A surface that mixes charged side chains with exposed aromatic rings poses an awkward chemical problem. Its charges need partners to replace the water that binding strips away, while its rings need a snug nonpolar cover. The target here, a bacterial NAD(P)-binding domain-containing protein, presented such a surface to an antibody Fv. Everything said about binding was inferred from predicted structures, with neither structures nor outcomes measured.

Target sequence: MTRILIIGASGQISQEAIDLYLQNTDFDLTLLARNKAKLPEYDSNRVTIIEGDATDKNTVANALDNVDTVFVSSTGETLGAQAKTVIESMDDNGTKRLIFVTSLNTLHEVPGKFGEWNDENIGPYLAPFREATEAIESSDLDYTIFRPAWLTNYDEIDYEVTQRDEPFKGTEVSRKSVADLAVKISQDPKLHSKENIGLNKPNTDGDKPSWM

Starting design: VH: QVQLTESGPGLVAPSQSLSITCTVSGFSDDLGAIHWVRQPPGKGLEWLVVINVVGIEKYNSALKSRLSISKDNSKSQVFLKMNSLQTDDTAMYYCARNFSMNYWGQGTTLTVSS VL: DIELTQSPATLSVTPGDSVSLSCRASQSVYGYLHWYQQKSHESPRLLIKYATTLESGIPSRFSGSGSGTDFTLSINSVETEDFGMYFCQQTNTTPLTFGGGTKLEIK

The two are predicted to dock like this:
């Protein structure tokens, strides 16, 4: 049976992904969270919860037991260290497939006034994402990196992708849309293999997020 | 035209607290990312803290225990507080807007002396 | 913390000379490096943002180059109003840090 490890499981993208995995697949889930009290109760025997920190190699190694695909949607100043620990543990374990969420503008790829707005308002908050990206792209893993636009909580699945060397498009994307692509890649591991892709809701170009 | 203006107490005794205000004018939008930066007499620039458009605060780690930042969007003001002042906190204090810091106030001098 | 080392500490030049100022980072800051001019008793003024982009209203004799750890500010044909201090700053990661400065002075 296919098993997905979700790191950063209490996060909002992860919660959308857990719901979609349980609804749309027969996959088993291992959830890694620093505080399991933040997770809802699941009425499914497909879910295993591990409490711990993704910077701890023993914790990640334990969480990788029988895992086919790792999905990381975490934030914070330690994200670069988390990525390095995950990569090392996956190399040791032999698990290859990684889906890792970063952010728009991690590569300074957002053009025009929206790019300037992001640089001027969130620029240095992206440093952990740049560290994670460097580590992942330097690895031998079969990775897909997501660079989502500004996140919304709309109950919708509506997105398009842009490649690493294409200009970033749009300003927003729903957390459910990001989660949907992670589930699709888990069902078809060749999809977006070795890619670093932007995710946005179509037709949302603008100089800043619409609610700003 | 975007303008930033600092206002503060000027002279403060050691062990007291600093409270200075950055007022932002000339914008129809949000305040942007607002920084506090200081410059001791004859010396270089030291970044202290930022508050960004969504209210996330980042502090110079060496000073974090003594600093706080807050803002009032309705008054277009950003506030710096610094506790436990010592004589080596004597400096010009600037606010600046955006991460490229393309807008600076004129600065307000703080002297910490008995 | 990312340390920025500026060199030289002082440049003495005659108006009309062309100069280059160096800023070296202790680790990669990618393109998140900015250049400022500060004249005596004035606030800093942004010249170059994101390593290479000339700020609006800044004379075209100023230019920036570099990426990663090595950055250069160039001034073609220095004018008398250009004398003062020049600082680099990185915004790749917090804490944001400034270089120690280069003083550009008249010979």
């Amino acid at each position: 049976m296919t098993r997905i490890l979700i790191i950063g499981a209490s996060g909002q993208i992860s919660q959308e992904a857990i719901d979609l995995y349980l609804q749309n697949t027969d996959f088993d889930l291992t959830l890694l969270a620093r505080n399991k009290a933040k997770l809802p109760e699941y009425d499914s025997n497909r879910v295993t919860i591990i409490e711990g920190d993704a910077t701890d190699k023993n914790t990640v190694a334990n969480a990788l037991d029988n895992v086919d695909t790792v999905f990381v949607s975490s934030t914070g100043e330690t994200l670069g260290a988390q990525a390095k620990t995950v990569i090392e543990s996956m190399d040791d374990n032999g698990t290859k497939r990684l889906i890792f969420v970063t952010s728009l503008n991690t590569l300074h790829e957002v053009p025009g006034k929206f790019g300037e707005w992001n640089d001027e308002n969130i620029g240095p908050y992206l440093a952990p994402f740049r560290e994670a990206t460097e580590a992942i792209e330097s690895s031998d893993l079969d990775y897909t990196i997501f660079r989502p636009a500004w996140l919304t909580n709309y109950d919708e699945i509506d997105y398009e992708v842009t490649q690493r060397d294409e200009p970033f498009k749009g300003t927003e994307v729903s957390r459910k849309s990001v989660a949907d692509l992670a589930v699709k890649i888990s069902q078809d591991p060749k999809l977006h293999s070795k890619e670093n892709i932007g995710l946005n809701k179509p037709n949302t170009d603008g100089d800043k997020p619409s609610w700003m | 035209q975007v303008q930033l203006t600092e206002s503060g107490p000027g002279l403060v005794a050691p062990s007291q607290s600093l409270s200075i205000t950055c007022t932002v004018s000339g914008f129809s939008d949000d305040l942007g990312a607002i920084h506090w930066v200081r410059q001791p007499p004859g010396k270089g620039l030291e970044w202290l803290v930022v508050i960004n458009v969504v209210g996330i605060e980042k502090y110079n780690s060496a000073l974090k225990s003594r600093l706080s930042i807050s803002k009032d969007n309705s008054k277009s003001q950003v506030f710096l507080k610094m506790n436990s002042l010592q004589t080596d906190d004597t400096a010009m204090y600037y606010c600046a807007r955006n991460f490229s810091m393309n807008y600076w106030g004129q600065g307000t001098t703080l002297t910490v002396s008995s | 913390d990312i340390e920025l080392t500026q060199s030289p500490a002082t440049l003495s030049v005659t108006p009309g000379d062309s100069v280059s100022l160096s800023c070296r980072a202790s680790q990669s800051v990618y393109g998140y490096l900015h250049w400022y001019q500060q004249k005596s008793h004035e606030s800093p003024r942004l010249l170059i943002k994101y390593a290479t982009t000339l700020e609006s209203g800044i004379p075209s004799r100023f230019s920036g180059s570099g990426s990663g750890t090595d950055f250069t500010l160039s001034i073609n044909s220095v004018e008398t109003e250009d004398f003062g201090m020049y600082f680099c700053q990185q915004t790749n990661t917090t804490p944001l840090t400034f270089g120690g400065g280069t003083k550009l002075e008249i010979k």

Antibody residues carry a VH or VL label and are numbered sequentially along each chain; unlabelled residues belong to the target. In the starting model, CDR-H3 sat against the helical stretch around Glu120 and Pro124. CDR-H2 covered Tyr125 and reached Trp150 and Met212, while VL met Asp119, Glu120 and Arg130.

## Step 1: VH 52 and 98

VH Asn52Arg with VH Asn98Ser scored far below the starting design. The two asparagines had rested against Tyr125 and Glu120, respectively. The variant could not be placed reliably on the target, so there were no new contacts to explain the drop.

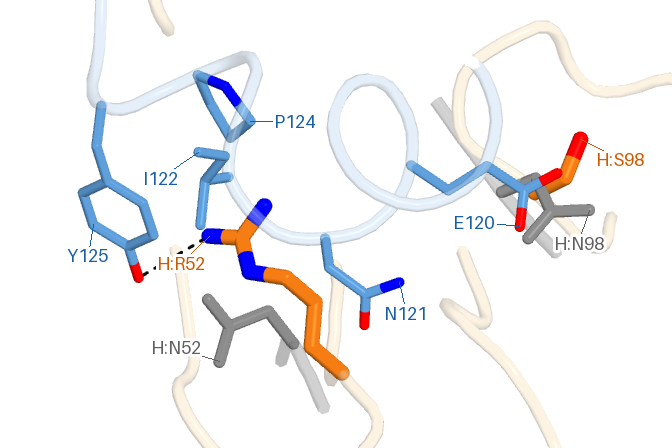
VH Asn52Arg and VH Asn98Ser near Glu120 and Tyr125, with old side chains gray, new ones orange and target residues blue. The close-ups each come from a single predicted structure, whose polar contacts are dashed; the text goes by what most predictions agree on, which may be fewer bonds.

## Step 2: VH 99 and VL 49, 50 and 92

Combining VH Phe99Trp with VL Lys49Asn, VL Tyr50Phe and VL Asn92Tyr also underperformed badly in silico, and left the binding geometry uncertain. VH Phe99 had nestled among Glu120, Asn121, Pro124 and Tyr125, where tryptophan may have been too large. VL Tyr50 had hydrogen-bonded to Glu120 and the Asp119 backbone, and phenylalanine lacks its hydroxyl.

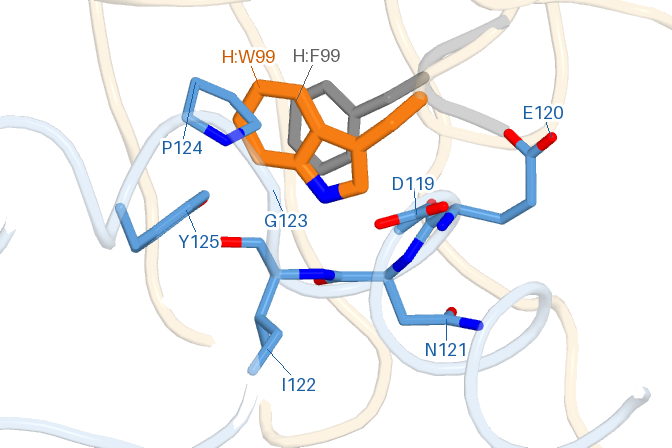
VH Phe99Trp beside Glu120, Pro124 and Tyr125, with the variant laid onto the earlier design's pose.

## Step 3: VH 52 and VL 92

With VH Asn52Met and VL Asn92Tyr, the modelled interface improved, and both were carried forward. In CDR-L3, VL Tyr92 traded a hydrogen bond to Arg130 for contact with Ala127, whose methyl group suits an aromatic face. VH Met52 only grazed Asn121, Ile122 and Tyr125. More nonpolar cover may have helped, though the credit could not be divided.

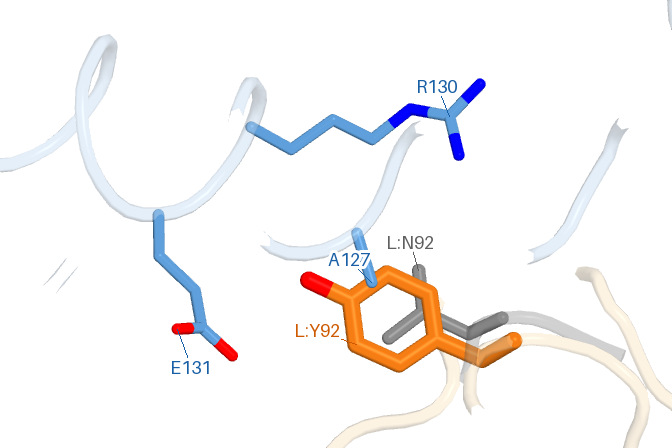
VL Asn92Tyr beside Ala127 and Arg130.

## Step 4: VH 99 and VL 92

VH Phe99Val and VL Tyr92Trp ranked much lower than the best design so far. VH Val99 preserved the backbone hydrogen bonds to Glu120, but lost Asn121 and Ile122 while picking up Asp119. VL Trp92 lay against Arg130 instead of Ala127, and VL Thr94 left Pro124. Poorer coverage of the helical stretch was a plausible cause.

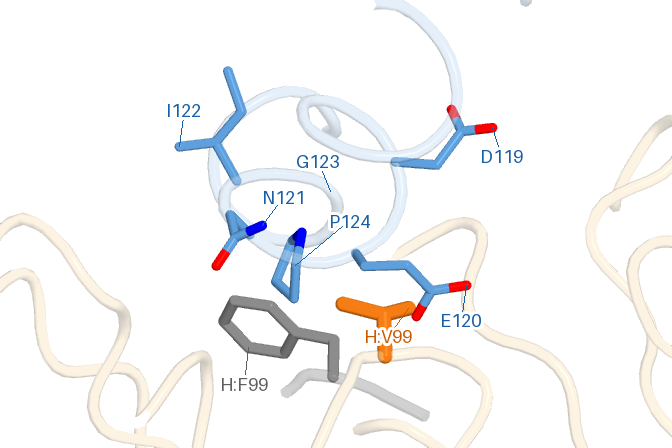
VH Phe99Val among Asp119, Glu120, Asn121 and Pro124.

## Step 5: VH 56 and 99

The pair VH Ile56Met and VH Phe99Arg was predicted to bind far more weakly, and yielded no trustworthy complex. VH Ile56 had leaned on Tyr125. Arginine might seem a natural partner for Glu120, but VH 99 also faced Ile122 and Pro124, whose hydrocarbon surfaces offer a charge little compensation.

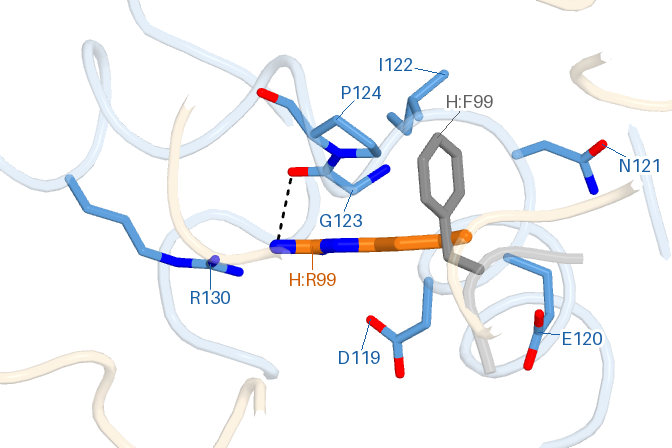
VH Phe99Arg near Glu120, Ile122 and Pro124.

## Step 6: VH 58 and 99

VH Lys58Arg plus VH Phe99Met outperformed the best design so far in silico and replaced it. VH Arg58 kept the salt bridge to Glu77 and added close packing against it. VH Met99 held the backbone hydrogen bonds to Glu120 and still covered Pro124, despite giving up Asn121 and Ile122. VL Tyr32 gained a hydrogen bond to Asp119. Methionine's flexibility may have let neighbouring groups settle, though the arginine could equally have been responsible.

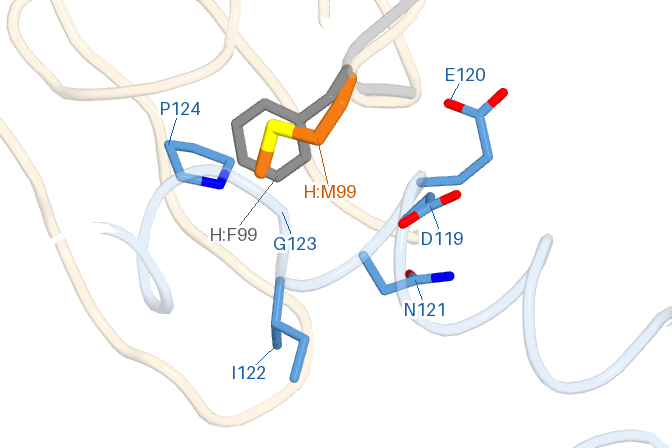
VH Phe99Met beside Glu120 and Pro124.

## Step 7: VH 53 and VL 31

VH Val53Pro and VL Gly31Tyr left the ranking essentially unchanged and were not adopted. VL Tyr31 made a new hydrogen bond to Asp119, and its CDR-L1 neighbours engaged His108. However, VH Pro53 kept Asn121 while losing Trp117 and Met212, and VH Val54 came off Trp150. Gains and losses may have cancelled.

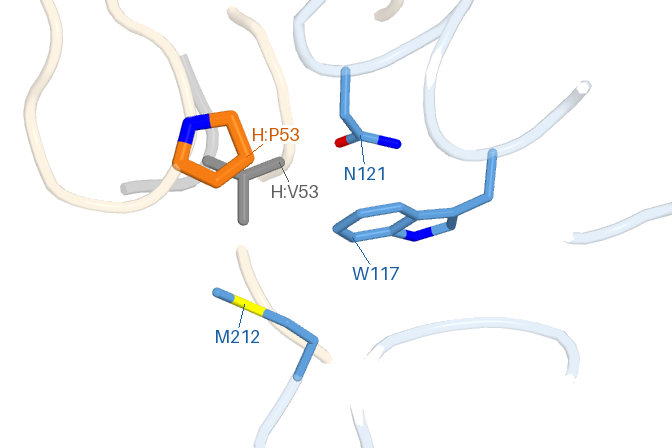
VH Val53Pro near Trp117, Asn121 and Met212.

## Step 8: VH 100 and VL 32

Introducing VH Ser100Tyr and VL Tyr32Lys sent the design far down the ranking, with no dependable placement on the target. VH Ser100 had hydrogen-bonded to Glu120 through both backbone and side chain, an arrangement a large ring might disrupt. VL Tyr32 had bridged Asp119 and Arg130, and lysine could have been repelled by the latter.

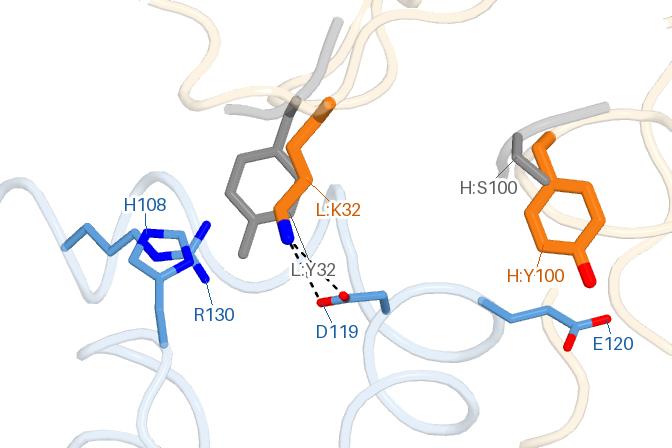
VL Tyr32Lys and VH Ser100Tyr near Asp119, Glu120 and Arg130.

## Step 9: VH 53 and VL 32

VH Val53Tyr with VL Tyr32Val scored below the best design so far. VH Tyr53 exchanged Asn121 for Trp150 while retaining Trp117 and Met212. VL Val32, short and unable to hydrogen-bond through its side chain, lost both Asp119 and Arg130. That loss seemed the likelier cause.

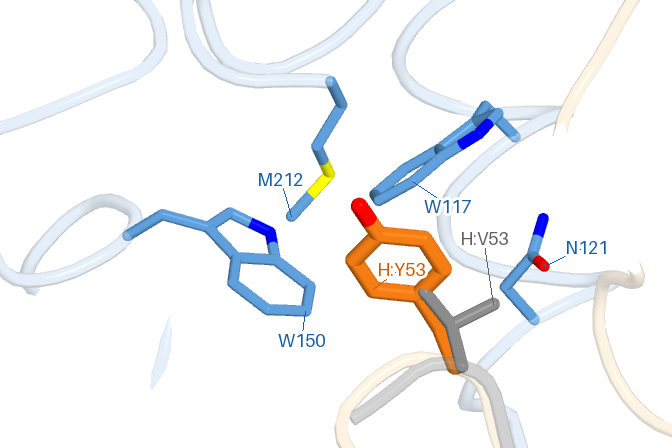
VH Val53Tyr among Trp117, Trp150 and Met212.

## Step 10: VH 52, 98 and 99 and VL 92

The modelled interface deteriorated sharply with VH Met52Asn, VH Asn98Leu, VH Met99Tyr and VL Tyr92Asn. The restored asparagines undid step 3: VH Asn52 lost Tyr125, and VL Asn92 left Ala127 and hydrogen-bonded to Arg130. VH Leu98 put a purely nonpolar side chain against charged Glu120. VH Tyr99 touched the whole run from Glu120 to Pro124, but this broader contact did not rescue the combination.

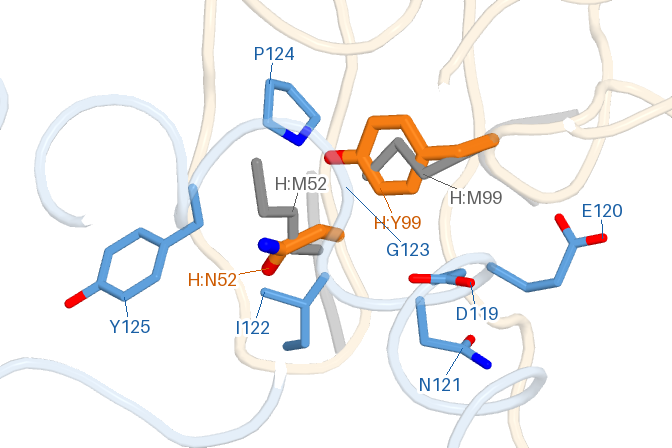
VH Met99Tyr and VH Met52Asn along the stretch from Asp119 to Tyr125.

## Step 11: VH 98 and VL 91

VH Asn98Val and VL Thr91Trp ranked far lower. VH Val98 only brushed Glu120, and VL Trp91, for all its size, made just glancing contact with Asp119 and Pro124. VH Met99 lost its backbone hydrogen bonds to Glu120 and its hold on Pro124. CDR-H3 appeared to have been unseated, and a new salt bridge from VH Arg97 to Glu120 did not compensate.

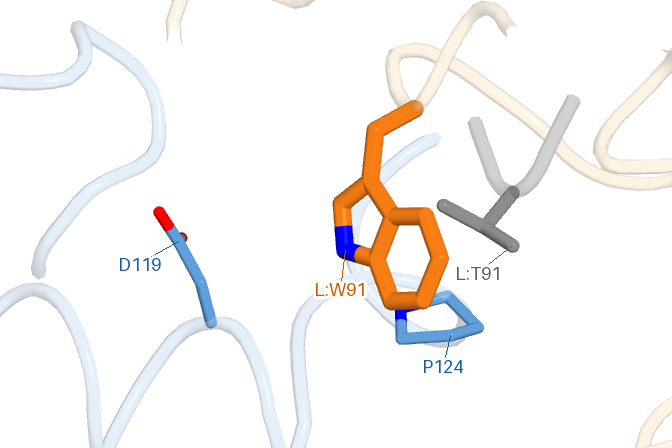
VL Thr91Trp near Asp119 and Pro124.

## Step 12: VL 91 and 92

Together, VL Thr91Phe and VL Tyr92Lys were predicted to weaken binding greatly, and no convincing complex emerged. VL Thr91 had skimmed Gly123 and Pro124, perhaps with little room for a ring. VL Tyr92 had covered Ala127 and Arg130, so lysine would have brought like charges together.

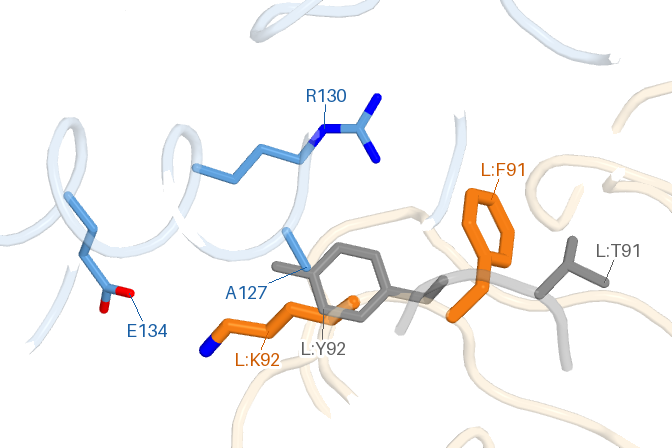
VL Tyr92Lys and VL Thr91Phe near Ala127, Arg130 and Glu134.

## Step 13: VH 29 and 100

VH Asp29Ser with VH Ser100Leu underperformed by a wide margin in silico. VH Ser29 lost the salt bridge to Lys208. VH Leu100 made none of serine's hydrogen bonds to Glu120, and VH Met99 and VL Tyr50 each lost one to that residue too. Depriving this carboxylate of donors was probably costly.

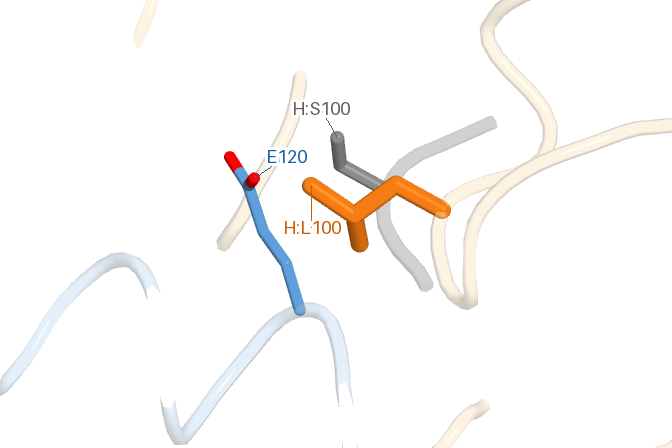
VH Ser100Leu beside Glu120.

## Step 14: VH 29, 53 and 54 and VL 93

A design with VH Asp29Gly, VH Val53Pro, VH Val54Glu and VL Thr93Ser was predicted to bind more tightly and became the best design so far. VH Glu54 kept Trp150, added Met212 and hydrogen-bonded to Trp211. Glutamate can lay its methylenes against nonpolar groups while its tip accepts a hydrogen bond. VH Pro53 swapped Trp117 for Trp150, VH Asp30 met Met212, and the VH Ala33 backbone bonded to Asn121. VL Ser93 remained peripheral.

The salt bridges to Lys208 and Glu77 both disappeared, so neither looked essential. Since VH Val53Pro had brought no net gain in step 7, it may have needed these partners or simply been tolerated.

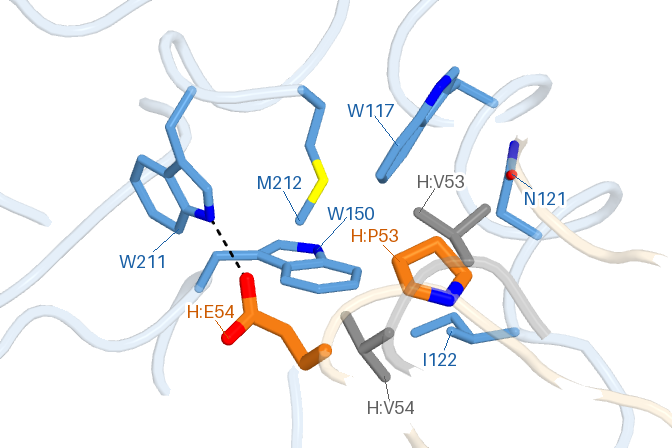
VH Val53Pro and VH Val54Glu beside Asn121, Trp150, Trp211 and Met212.

## Step 15: VH 30, 32, 53 and 100

VH Asp30Gly, VH Gly32Ile, VH Pro53Ser and VH Ser100Thr together scored far lower. VH Gly30 lost Met212, and VH Ser53 gave up Trp150 and Met212 while hydrogen-bonding to Asn121, which VH Ile32 also pressed against. VH Thr100 kept its bonds to Glu120, but hydrogen bonds from VH Ala33, VH Glu54 and VL Tyr50 vanished. The damage seemed spread across the interface.

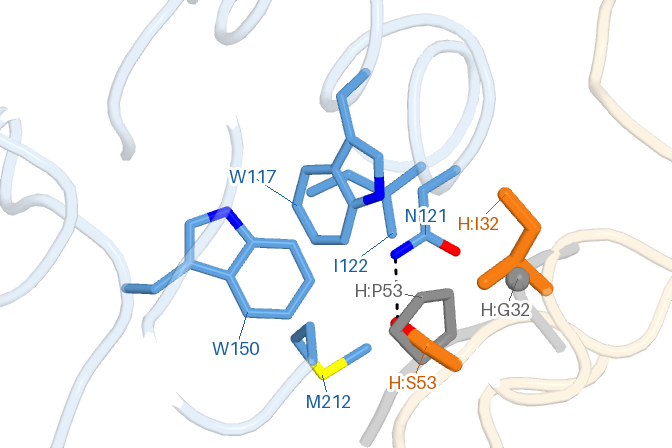
VH Pro53Ser and VH Gly32Ile near Asn121, Trp150 and Met212.

## Step 16: VH 32 and 54

With VH Gly32Tyr and VH Glu54Arg, the modelled interface deteriorated. VH Tyr32 merely grazed Trp117 and Asn121. VH Arg54 lay against Trp150 and Trp211 and bonded to the Leu151 backbone, but lost the Trp211 hydrogen bond and approached positively charged Arg175. Repulsion may have outweighed the gains.

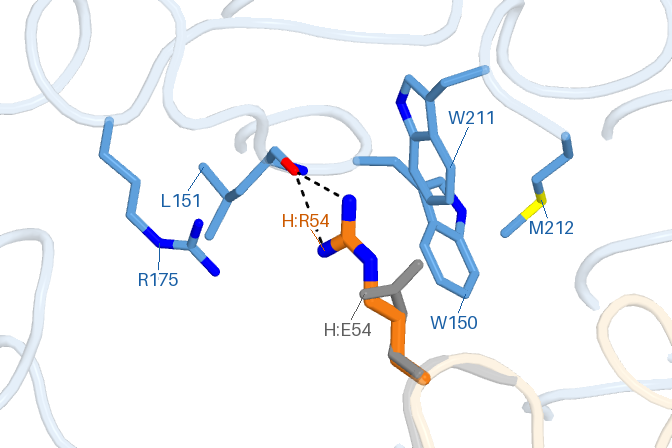
VH Glu54Arg near Trp150, Leu151, Arg175 and Trp211.

## Step 17: VH 30, 53, 54 and 56

VH Asp30Glu, VH Pro53Val, VH Glu54Asp and VH Ile56Trp ranked far below the best design so far. VH Asp54 lost the Trp211 hydrogen bond and scarcely reached Trp150 or Met212, suggesting that length mattered as well as charge. VH Glu30 slipped from Met212, and VH Ala33 from Asn121. VH Val53 added Trp117, while VH Trp56 simply stayed on Tyr125.

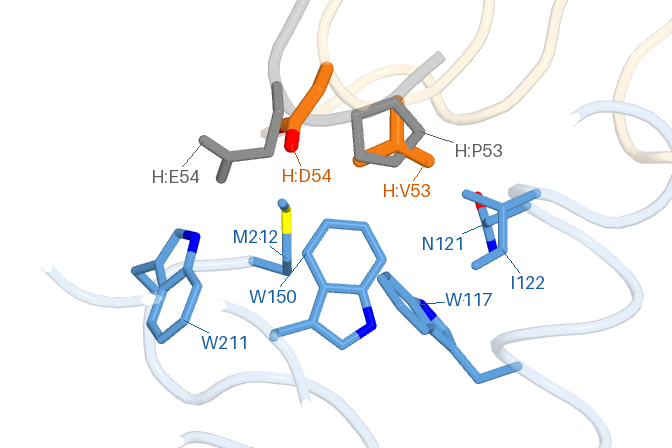
VH Pro53Val and VH Glu54Asp near Trp117, Trp150, Trp211 and Met212.

## What this target wants

The best overall was the design from step 14, which included the substitutions from steps 3 and 6. It ranked far above the start, with a confidently predicted interface.

Final design: VH: QVQLTESGPGLVAPSQSLSITCTVSGFSGDLGAIHWVRQPPGKGLEWLVVIMPEGIERYNSALKSRLSISKDNSKSQVFLKMNSLQTDDTAMYYCARNMSMNYWGQGTTLTVSS VL: DIELTQSPATLSVTPGDSVSLSCRASQSVYGYLHWYQQKSHESPRLLIKYATTLESGIPSRFSGSGSGTDFTLSINSVETEDFGMYFCQQTYSTPLTFGGGTKLEIK

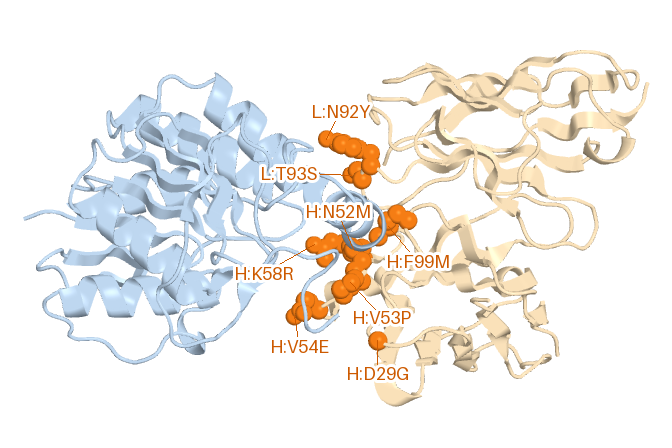
The final complex, with the target pale blue, the binder pale orange and side chains that differ from the start shown as orange spheres.

Because substitutions always came in groups, preferences at single positions remain inferences. The predictions favor surrounding Glu120 with hydrogen-bond donors: the VH 99 backbone, a small serine at VH 100 and tyrosine at VL 50, with VH Asn98 alongside. They favor nonpolar cover nearby, with methionine at VH 99 over Pro124, VH Met52 and VH Ile56 over Tyr125, and VL Tyr92 over Ala127. Toward the edges, they favor VL Tyr32 bonding to His108 and Arg130, VH Arg58 against Glu77, and VH Pro53 and VH Glu54 on Trp150 and Met212, with the glutamate long enough to reach Trp211.

The combinations they disfavor included bulk at VH 32, VH 100 or VL 91, hydrophobic replacements at VH 98, and tryptophan, tyrosine, valine or arginine at VH 99. Positive charges facing Arg130 or Arg175 also look best avoided, as does any extra contact that costs Glu120 its hydrogen bonds.